# Side-chain preferences of a minibinder against galactose oxidase

The target was a bacterial galactose oxidase, or possibly one domain of it, with the sequence: MTDSAPWTPRAGGIVVSKGKYMYMLGGEDGFTCDSGDRCPPYYNDVWRSKNGKRWELLTADAGWAPRPGHQCEVLFGSCVCFGGFGLSTNPQDPFAVANPIDVWVNKNGRTWKQLSGPAEQPWNAQSPEDIKYDLAAFPVYFANGRFQPSIFTFGGDRETFDPFDPIGFTKVDNDVWQFRYDWDWWRR

The starting design was a minibinder of 86 residues: MKLVIEKLPSFNDEDEEYQLISGTVEQLSDEEFLVIFKQKDKKTGEIYSFVLLKTEQEEGEPDILNLVVIDSSGNVYTETEELDLD

Folding the sequences together gives this model.
């Protein structure tokens, strides 16, 4: 065990396992711009380790907007990442919610591809305020008594923390969603 | 095979045609992912064995899924598909 990893202190990052490695993705070190290093202090670097003691930086910029509270799960050897919290970069409205609507995949932690099209819109989101953060997720290959590779998501947070939004401090969900591969081509 | 997003309307949707008997998954290498499972046809009792190998291709190319199905008489059926995440 180590007292401190080489990556900056952070909350809301996600760790996934693929092969013999664990990967550390995303996170935050604060809500707003209190220091000079990043603004907001959100991360999109990717690190990996075999043992939690020694870490390799795979990329300093994965290409997706820095985000805490997102989920990533490995399914069929591919890491699929979605959700998370974001703030607007508009200086006239710097606390407006801009949660990431995009979905990203990779196989090696270095090269990331953004998915496109309607199937890549998590939770049928119409706006960033529909995107969940601080959610639970779990990958399975067998569900409902059959082979059904999936990522299940459970609940999540959509609070905006906007004092002028009457529900901005109460939107916490209890729904369940399934992101699954389409598996019905074999029929006998 | 494509990634599809669905909200689960309930947990009472069971497969009435097939019963999963066994299933395993294994990452064989950085490029190879293996699934092996068996299903029983509930009406006939026939057991089908499935071997699915996902192979990663060069960057920018879709992964390849190779499926082998073996019925209880030993007949072998094969299929090849692309795993479309694009």
């Amino acid at each position: 065990m180590t007292d401190s990893a080489p990556w900056t202190p952070r909350a809301g990052g996600i760790v996934v396992s693929k092969g013999k490695y664990m990967y550390m993705l995303g996170g935050e070190d604060g809500f707003t711009c209190d220091s000079g290093d990043r603004c907001p202090p959100y991360y999109n670097d990717v690190w990996r380790s075999k043992n939690g003691k020694r870490w390799e930086l795979l990329t300093a910029d994965a290409g997706w907007a820095p985000r805490p509270g997102h989920q990533c799960e490995v399914l069929f050897g591919s890491c699929v990442c979605f959700g998370g919290f974001g703030l607007s970069t508009n200086p006239q409205d710097p606390f407006a919610v801009a949660n990431p609507i995009d979905v990203w995949v990779n196989k090696n932690g270095r090269t990331w591809k953004q998915l496109s099209g309607p199937a890549e819109q998590p939770w049928n989101a119409q706006s960033p305020e529909d995107i969940k953060y601080d959610l639970a997720a779990f990958p399975v290959y067998f569900a409902n008594g059959r082979f059904q590779p999936s990522i299940f998501t459970f609940g999540g947070d959509r609070e905006t923390f906007d004092p002028f939004d009457p529900i901005g401090f109460t939107k916490v969900d209890n729904d369940v969603w399934q992101f699954r591969y389409d598996w019905d081509w074999w029929r006998r | 095979m494509k990634l599809v997003i669905e909200k689960l309307p309930s947990f009472n949707d069971e497969d009435e045609e097939y019963q999963l008997i066994s299933g395993t998954v294994e990452q064989l290498s950085d490029e190879e992912f293996l699934v092996i499972f068996k299903q029983k046809d509930k009406k006939t009792g026939e057991i089908y064995s499935f071997v699915l190998l996902k192979t990663e291709q060069e960057e920018g190319e879709p992964d390849i899924l190779n499926l082998v199905v073996i019925d209880s008489s030993g007949n072998v059926y094969t299929e090849t598909e692309e795993l479309d995440l694009d």

In the starting model, the binder's first strand paired with the target strand running from V176 to D182. The rest of the binder's sheet covered an aromatic surface that included target F76, Y141, F142, F147, W185 and W186, while acidic binder residues met target K18, K107, K113 and R146. Binding was never measured, and all structures and outcomes described here are computational predictions. Each variant was compared with the template, meaning the best design up to that point, and every edit refers to a binder position.

## The paired strand and the adjoining sheet

The first variant, V25K, replaced a strand 2 valine that rested against target Y141 and F142. Predicted affinity was essentially unchanged, and the template was kept. The lysine touched Y141 but not F142, and its aliphatic stem may have partly stood in for the valine.

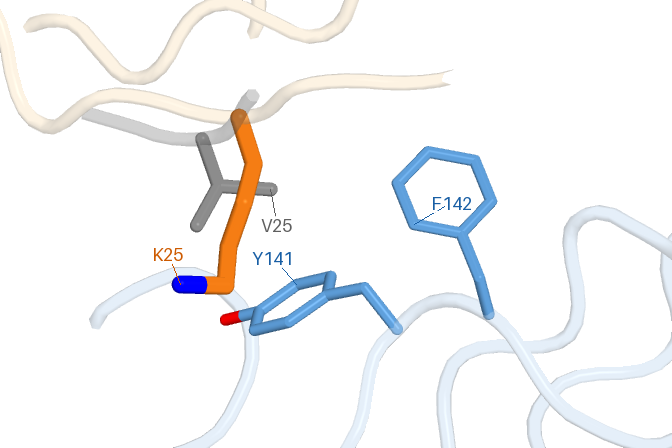
V25K beside target Y141 and F142, with the old side chain in gray, the new one in orange and target residues in blue. Only one of the repeated predictions is pictured each time, with dashes for its possible hydrogen bonds; the text counts only contacts that most of the models share.

Just past strand 1, binder L8 contacted target F152 and Q178 and shared a backbone hydrogen bond with V176. The edit L8Y was predicted to improve binding, and this variant became the template. The tyrosine kept those interactions, extended its packing to target V176 and W177, and hydrogen-bonded to N144. A broad ring with a polar tip probably suited this partly aromatic, partly polar site.

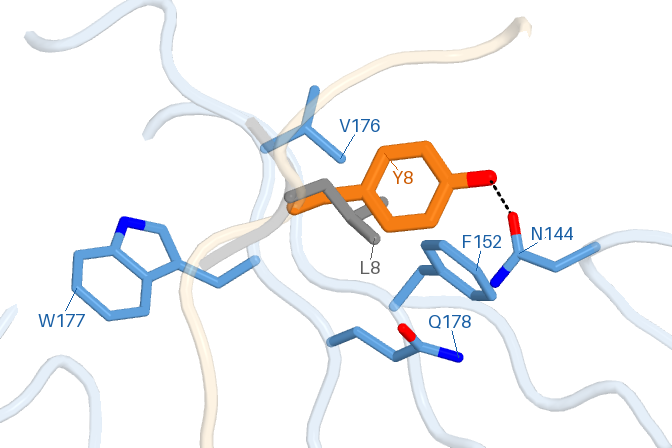
L8Y among target N144, F152, V176, W177 and Q178.

K2N altered a strand 1 lysine whose backbone was hydrogen-bonded to that of target D182. It was predicted to be tolerated but was not adopted. Asparagine made the same bond, which suggests that the main chain mattered more here than the side chain.

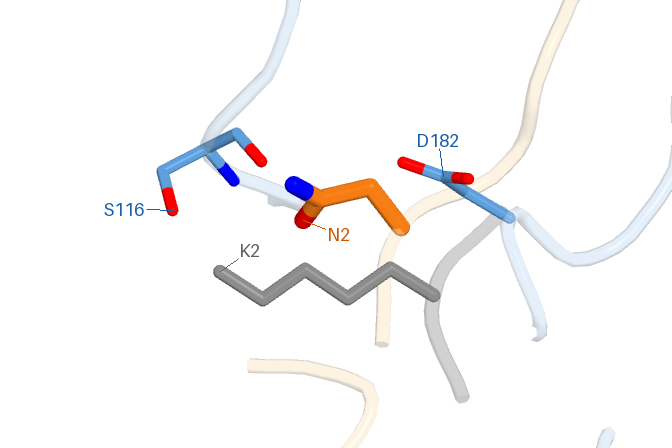
K2N with target S116 and D182.

On strand 3, F33M replaced a ring that lay against target F76 in the template. Predicted affinity increased, and the edit was carried forward. The methionine reached both F76 and Y141, perhaps because a flexible chain fitted these target rings more easily. Binder E61 also gained a backbone hydrogen bond to target K107, and binder L65 met target W183, so part of the benefit may have been indirect.

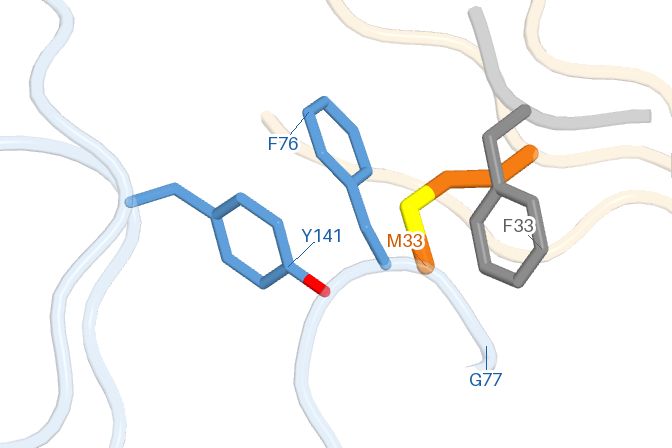
F33M with target F76, G77 and Y141.

D63E lengthened a strand 5 aspartate that formed a salt bridge with target K107. The edit was expected to reduce affinity and was discarded. Glutamate preserved the bridge and lay along the lysine, but binder L65 lost its contact with target W183. Accommodating the extra methylene may have disturbed the neighbouring packing.

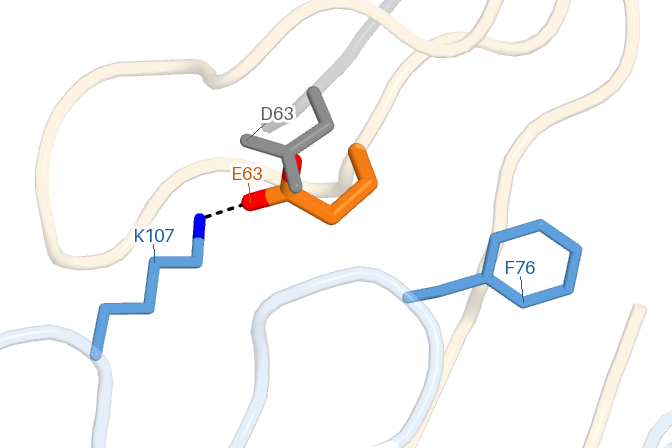
D63E with target F76 and K107.

Back on strand 1, L3W enlarged a leucine nestled against target V80, F179, R180 and Y181. Predicted affinity decreased sharply, so the leucine stayed. The variant could not be placed reliably on the target, leaving its contacts unknown. Plausibly, the indole was too bulky to fit while the strands remained paired.

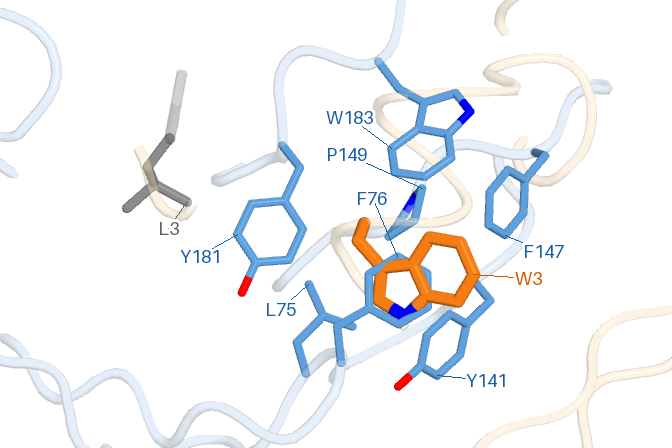
L3W laid onto the template's pose, near target residues including F76, Y141, F147, Y181 and W183.

## The aromatic face and its bordering loops

E79Q removed the charge from a strand 6 glutamate that leaned on target W185. The edit was predicted to be neutral and was not retained. Glutamine only grazed target W185 and W186, while binder F37 and F50 gained contact with W185, possibly compensating.

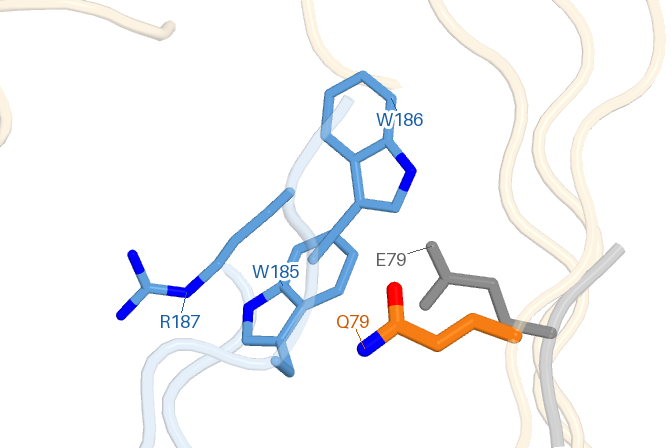
E79Q with target W185, W186 and R187.

Binder I36, on strand 3, made only glancing contact with target F142. With I36V, predicted affinity held steady and the template stood. Valine had no persistent contact with the target, so the missing methyl group had probably contributed little.

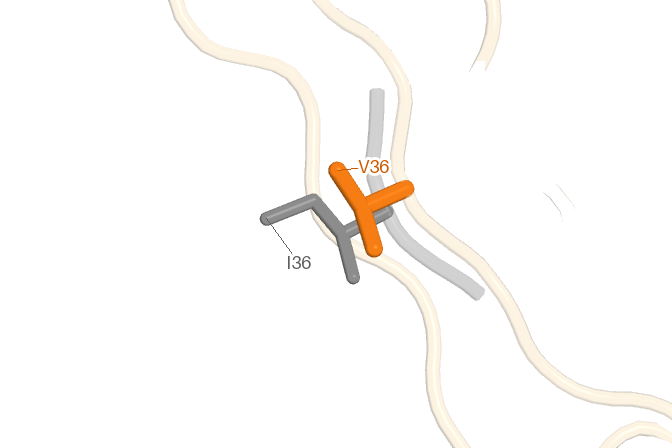
I36V, with no target residue near enough to be drawn.

L20W changed a strand 2 leucine that touched target F142, G145 and R146 and shared a backbone hydrogen bond with G145. Predicted to impair binding, it was set aside. Tryptophan retained only the packing against G145 and lost the hydrogen bond, suggesting that the larger ring could not settle against this target loop.

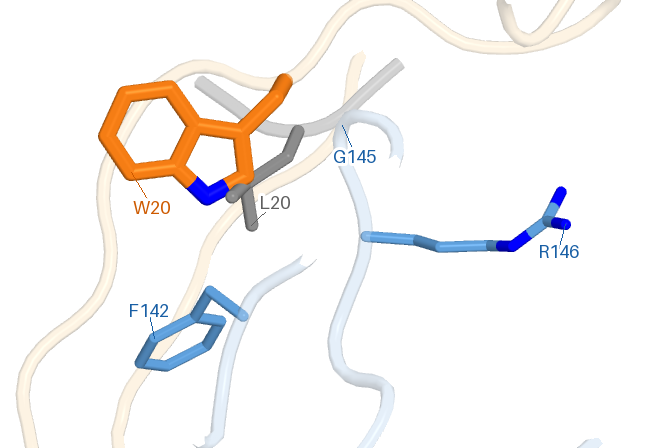
L20W with target F142, G145 and R146.

In the loop after strand 4, E59D shortened a glutamate hydrogen-bonded to target N108 and T111. Predicted affinity scarcely moved, and the glutamate was kept. Aspartate lost the bond to N108 but still bonded to T111 and sat against it, which may have been sufficient.

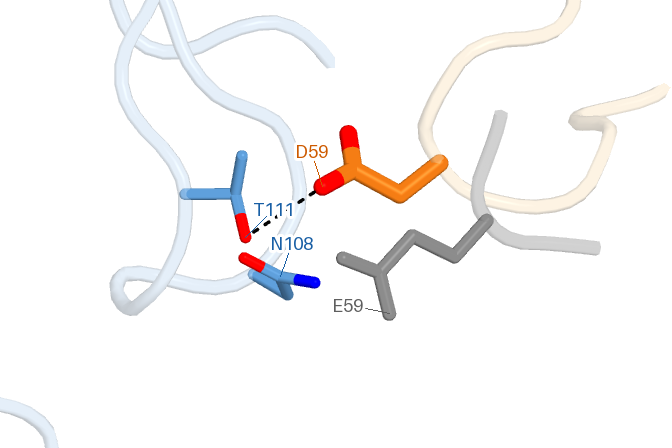
E59D with target N108 and T111.

V25A trimmed the strand 2 valine, which in this template contacted target Y141. The edit was predicted to be tolerated, leaving the template as it was. Alanine still reached Y141. Taken with V25K, this implied that the position depended little on side-chain size or charge.

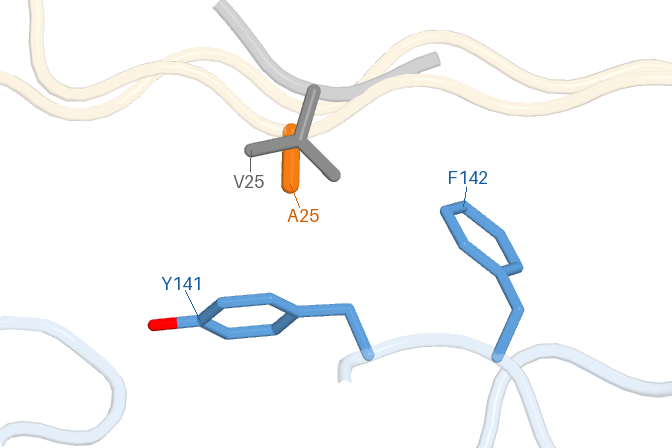
V25A with target Y141 and F142.

P62W replaced a loop proline that only brushed target K107. It was predicted to be severely damaging and was rejected. No dependable bound arrangement emerged, so contacts could not explain the loss. The proline may have shaped the loop that presented binder E61 and D63 to target K107, or tryptophan may simply have lacked room.

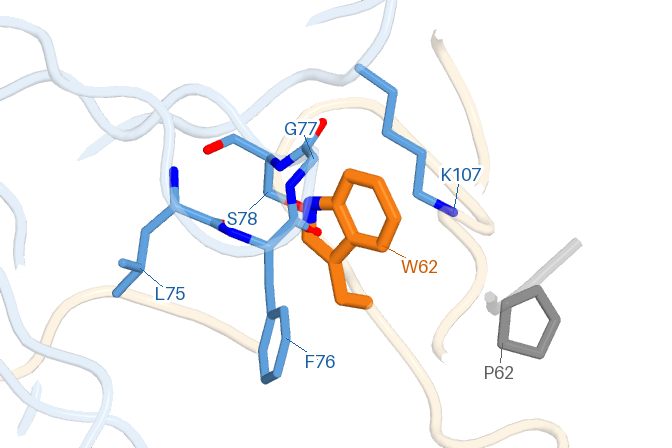
P62W laid onto the template's pose, near target L75, F76, G77, S78 and K107.

## The second and sixth strands and their surroundings

In the loop before strand 2, E17Y exchanged a glutamate in marginal contact with target R187. No real change in affinity was predicted, and the edit was dropped. The tyrosine found no lasting partner, presumably because it lay outside the packed interface.

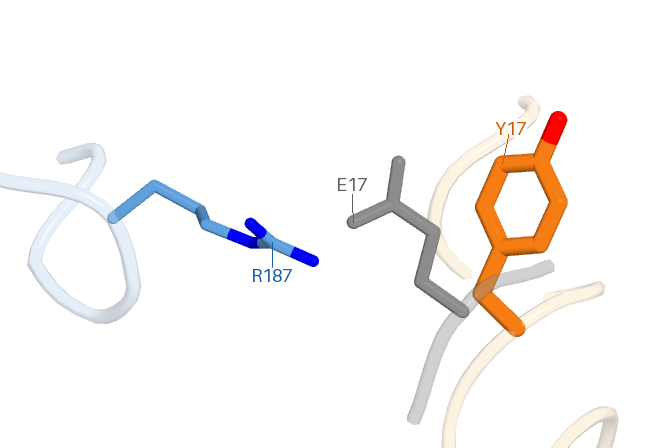
E17Y with target R187.

E81K reversed the charge of a strand 6 glutamate that had no stable target contact in the template. Predicted affinity remained about the same, and the template was unchanged. Lysine likewise stayed clear of the target, which probably explains the indifference to charge.

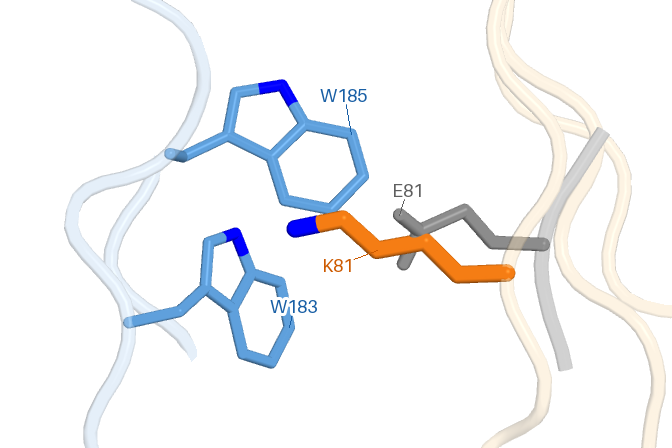
E81K with target W183 and W185.

Further along strand 6, L83F replaced a leucine that touched target F76. This edit was predicted to be advantageous and entered the template. Phenylalanine contacted both F76 and Y181 of the target, and bridging these rings was the likely benefit. Binder L3, F37 and F50 also gained contacts, but the same gains had accompanied E79Q and V25A without raising predicted affinity.

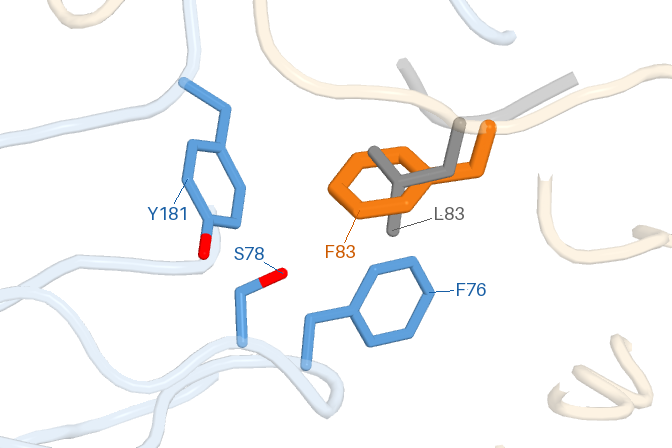
L83F with target F76, S78 and Y181.

G23V added a side chain to a strand 2 glycine that lay just within reach of target F142. It was expected to reduce affinity greatly and was not kept. Valine did settle against F142, but backbone hydrogen bonds from binder L20 to target G145 and from binder D13 to target R146 disappeared. The added bulk probably held this target loop away from the sheet.

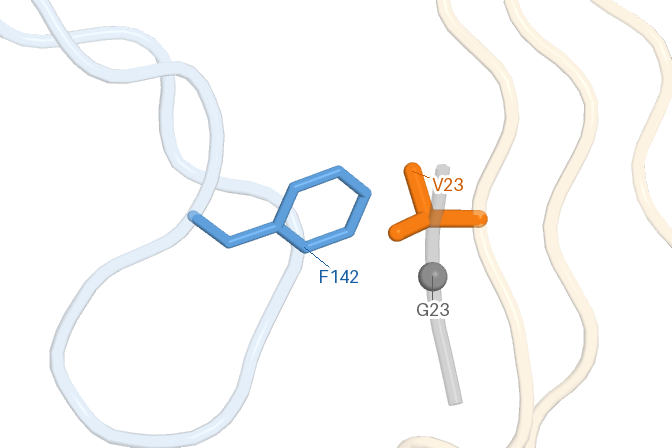
G23V with target F142.

E81A truncated the strand 6 glutamate, which now skimmed target W183 and W185. The edit was predicted neither to improve nor to impair binding and was not adopted. Alanine made no sustained contact, and, as with E81K, the position appeared to contribute little.

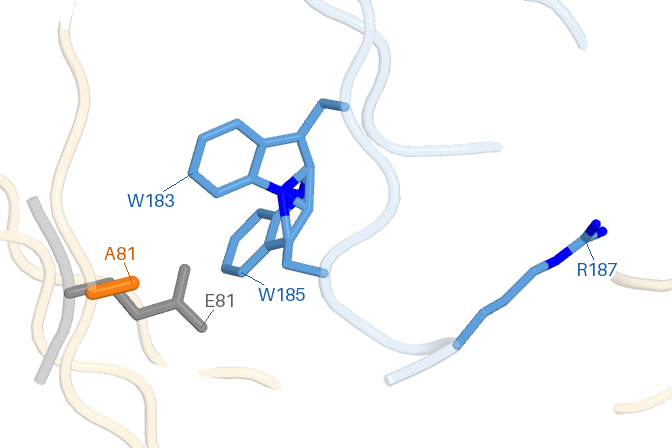
E81A with target W183, W185 and R187.

## The interface as a whole

The best design carried L8Y+F33M+L83F, had a confidently modelled interface and was predicted to bind far better than the starting design. Its sequence was: MKLVIEKYPSFNDEDEEYQLISGTVEQLSDEEMLVIFKQKDKKTGEIYSFVLLKTEQEEGEPDILNLVVIDSSGNVYTETEEFDLD

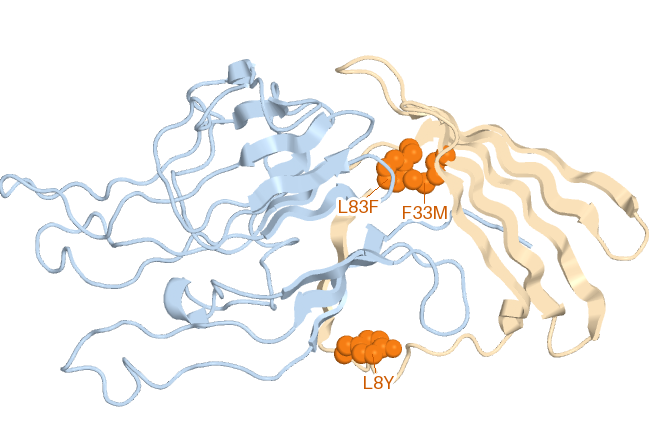
The final complex, with the target in pale blue, the binder in pale orange and the side chains of L8Y+F33M+L83F as orange spheres.

The predictions favored a binder that paired its backbone at positions 2, 4, 6 and 8 with target V176 to D182 and covered the target's aromatic surface with hydrophobic side chains, including binder L20, F37, F50 and L52. Among the residues compared, they preferred tyrosine at binder position 8 for combined packing and hydrogen bonding, flexible methionine at 33 against target F76 and Y141, and phenylalanine at 83 against target F76 and Y181. At binder position 63, the shorter aspartate was the favored partner for target K107.

Binder positions 2, 17, 25, 36, 59, 79 and 81 accepted the edits tried without predicted gain. The edits to avoid were tryptophan in place of binder L3, L20 or P62, valine in place of G23, and glutamate in place of D63. Overall, the predictions favored a larger side chain where it reached further target rings and left the backbone hydrogen bonds between the chains intact.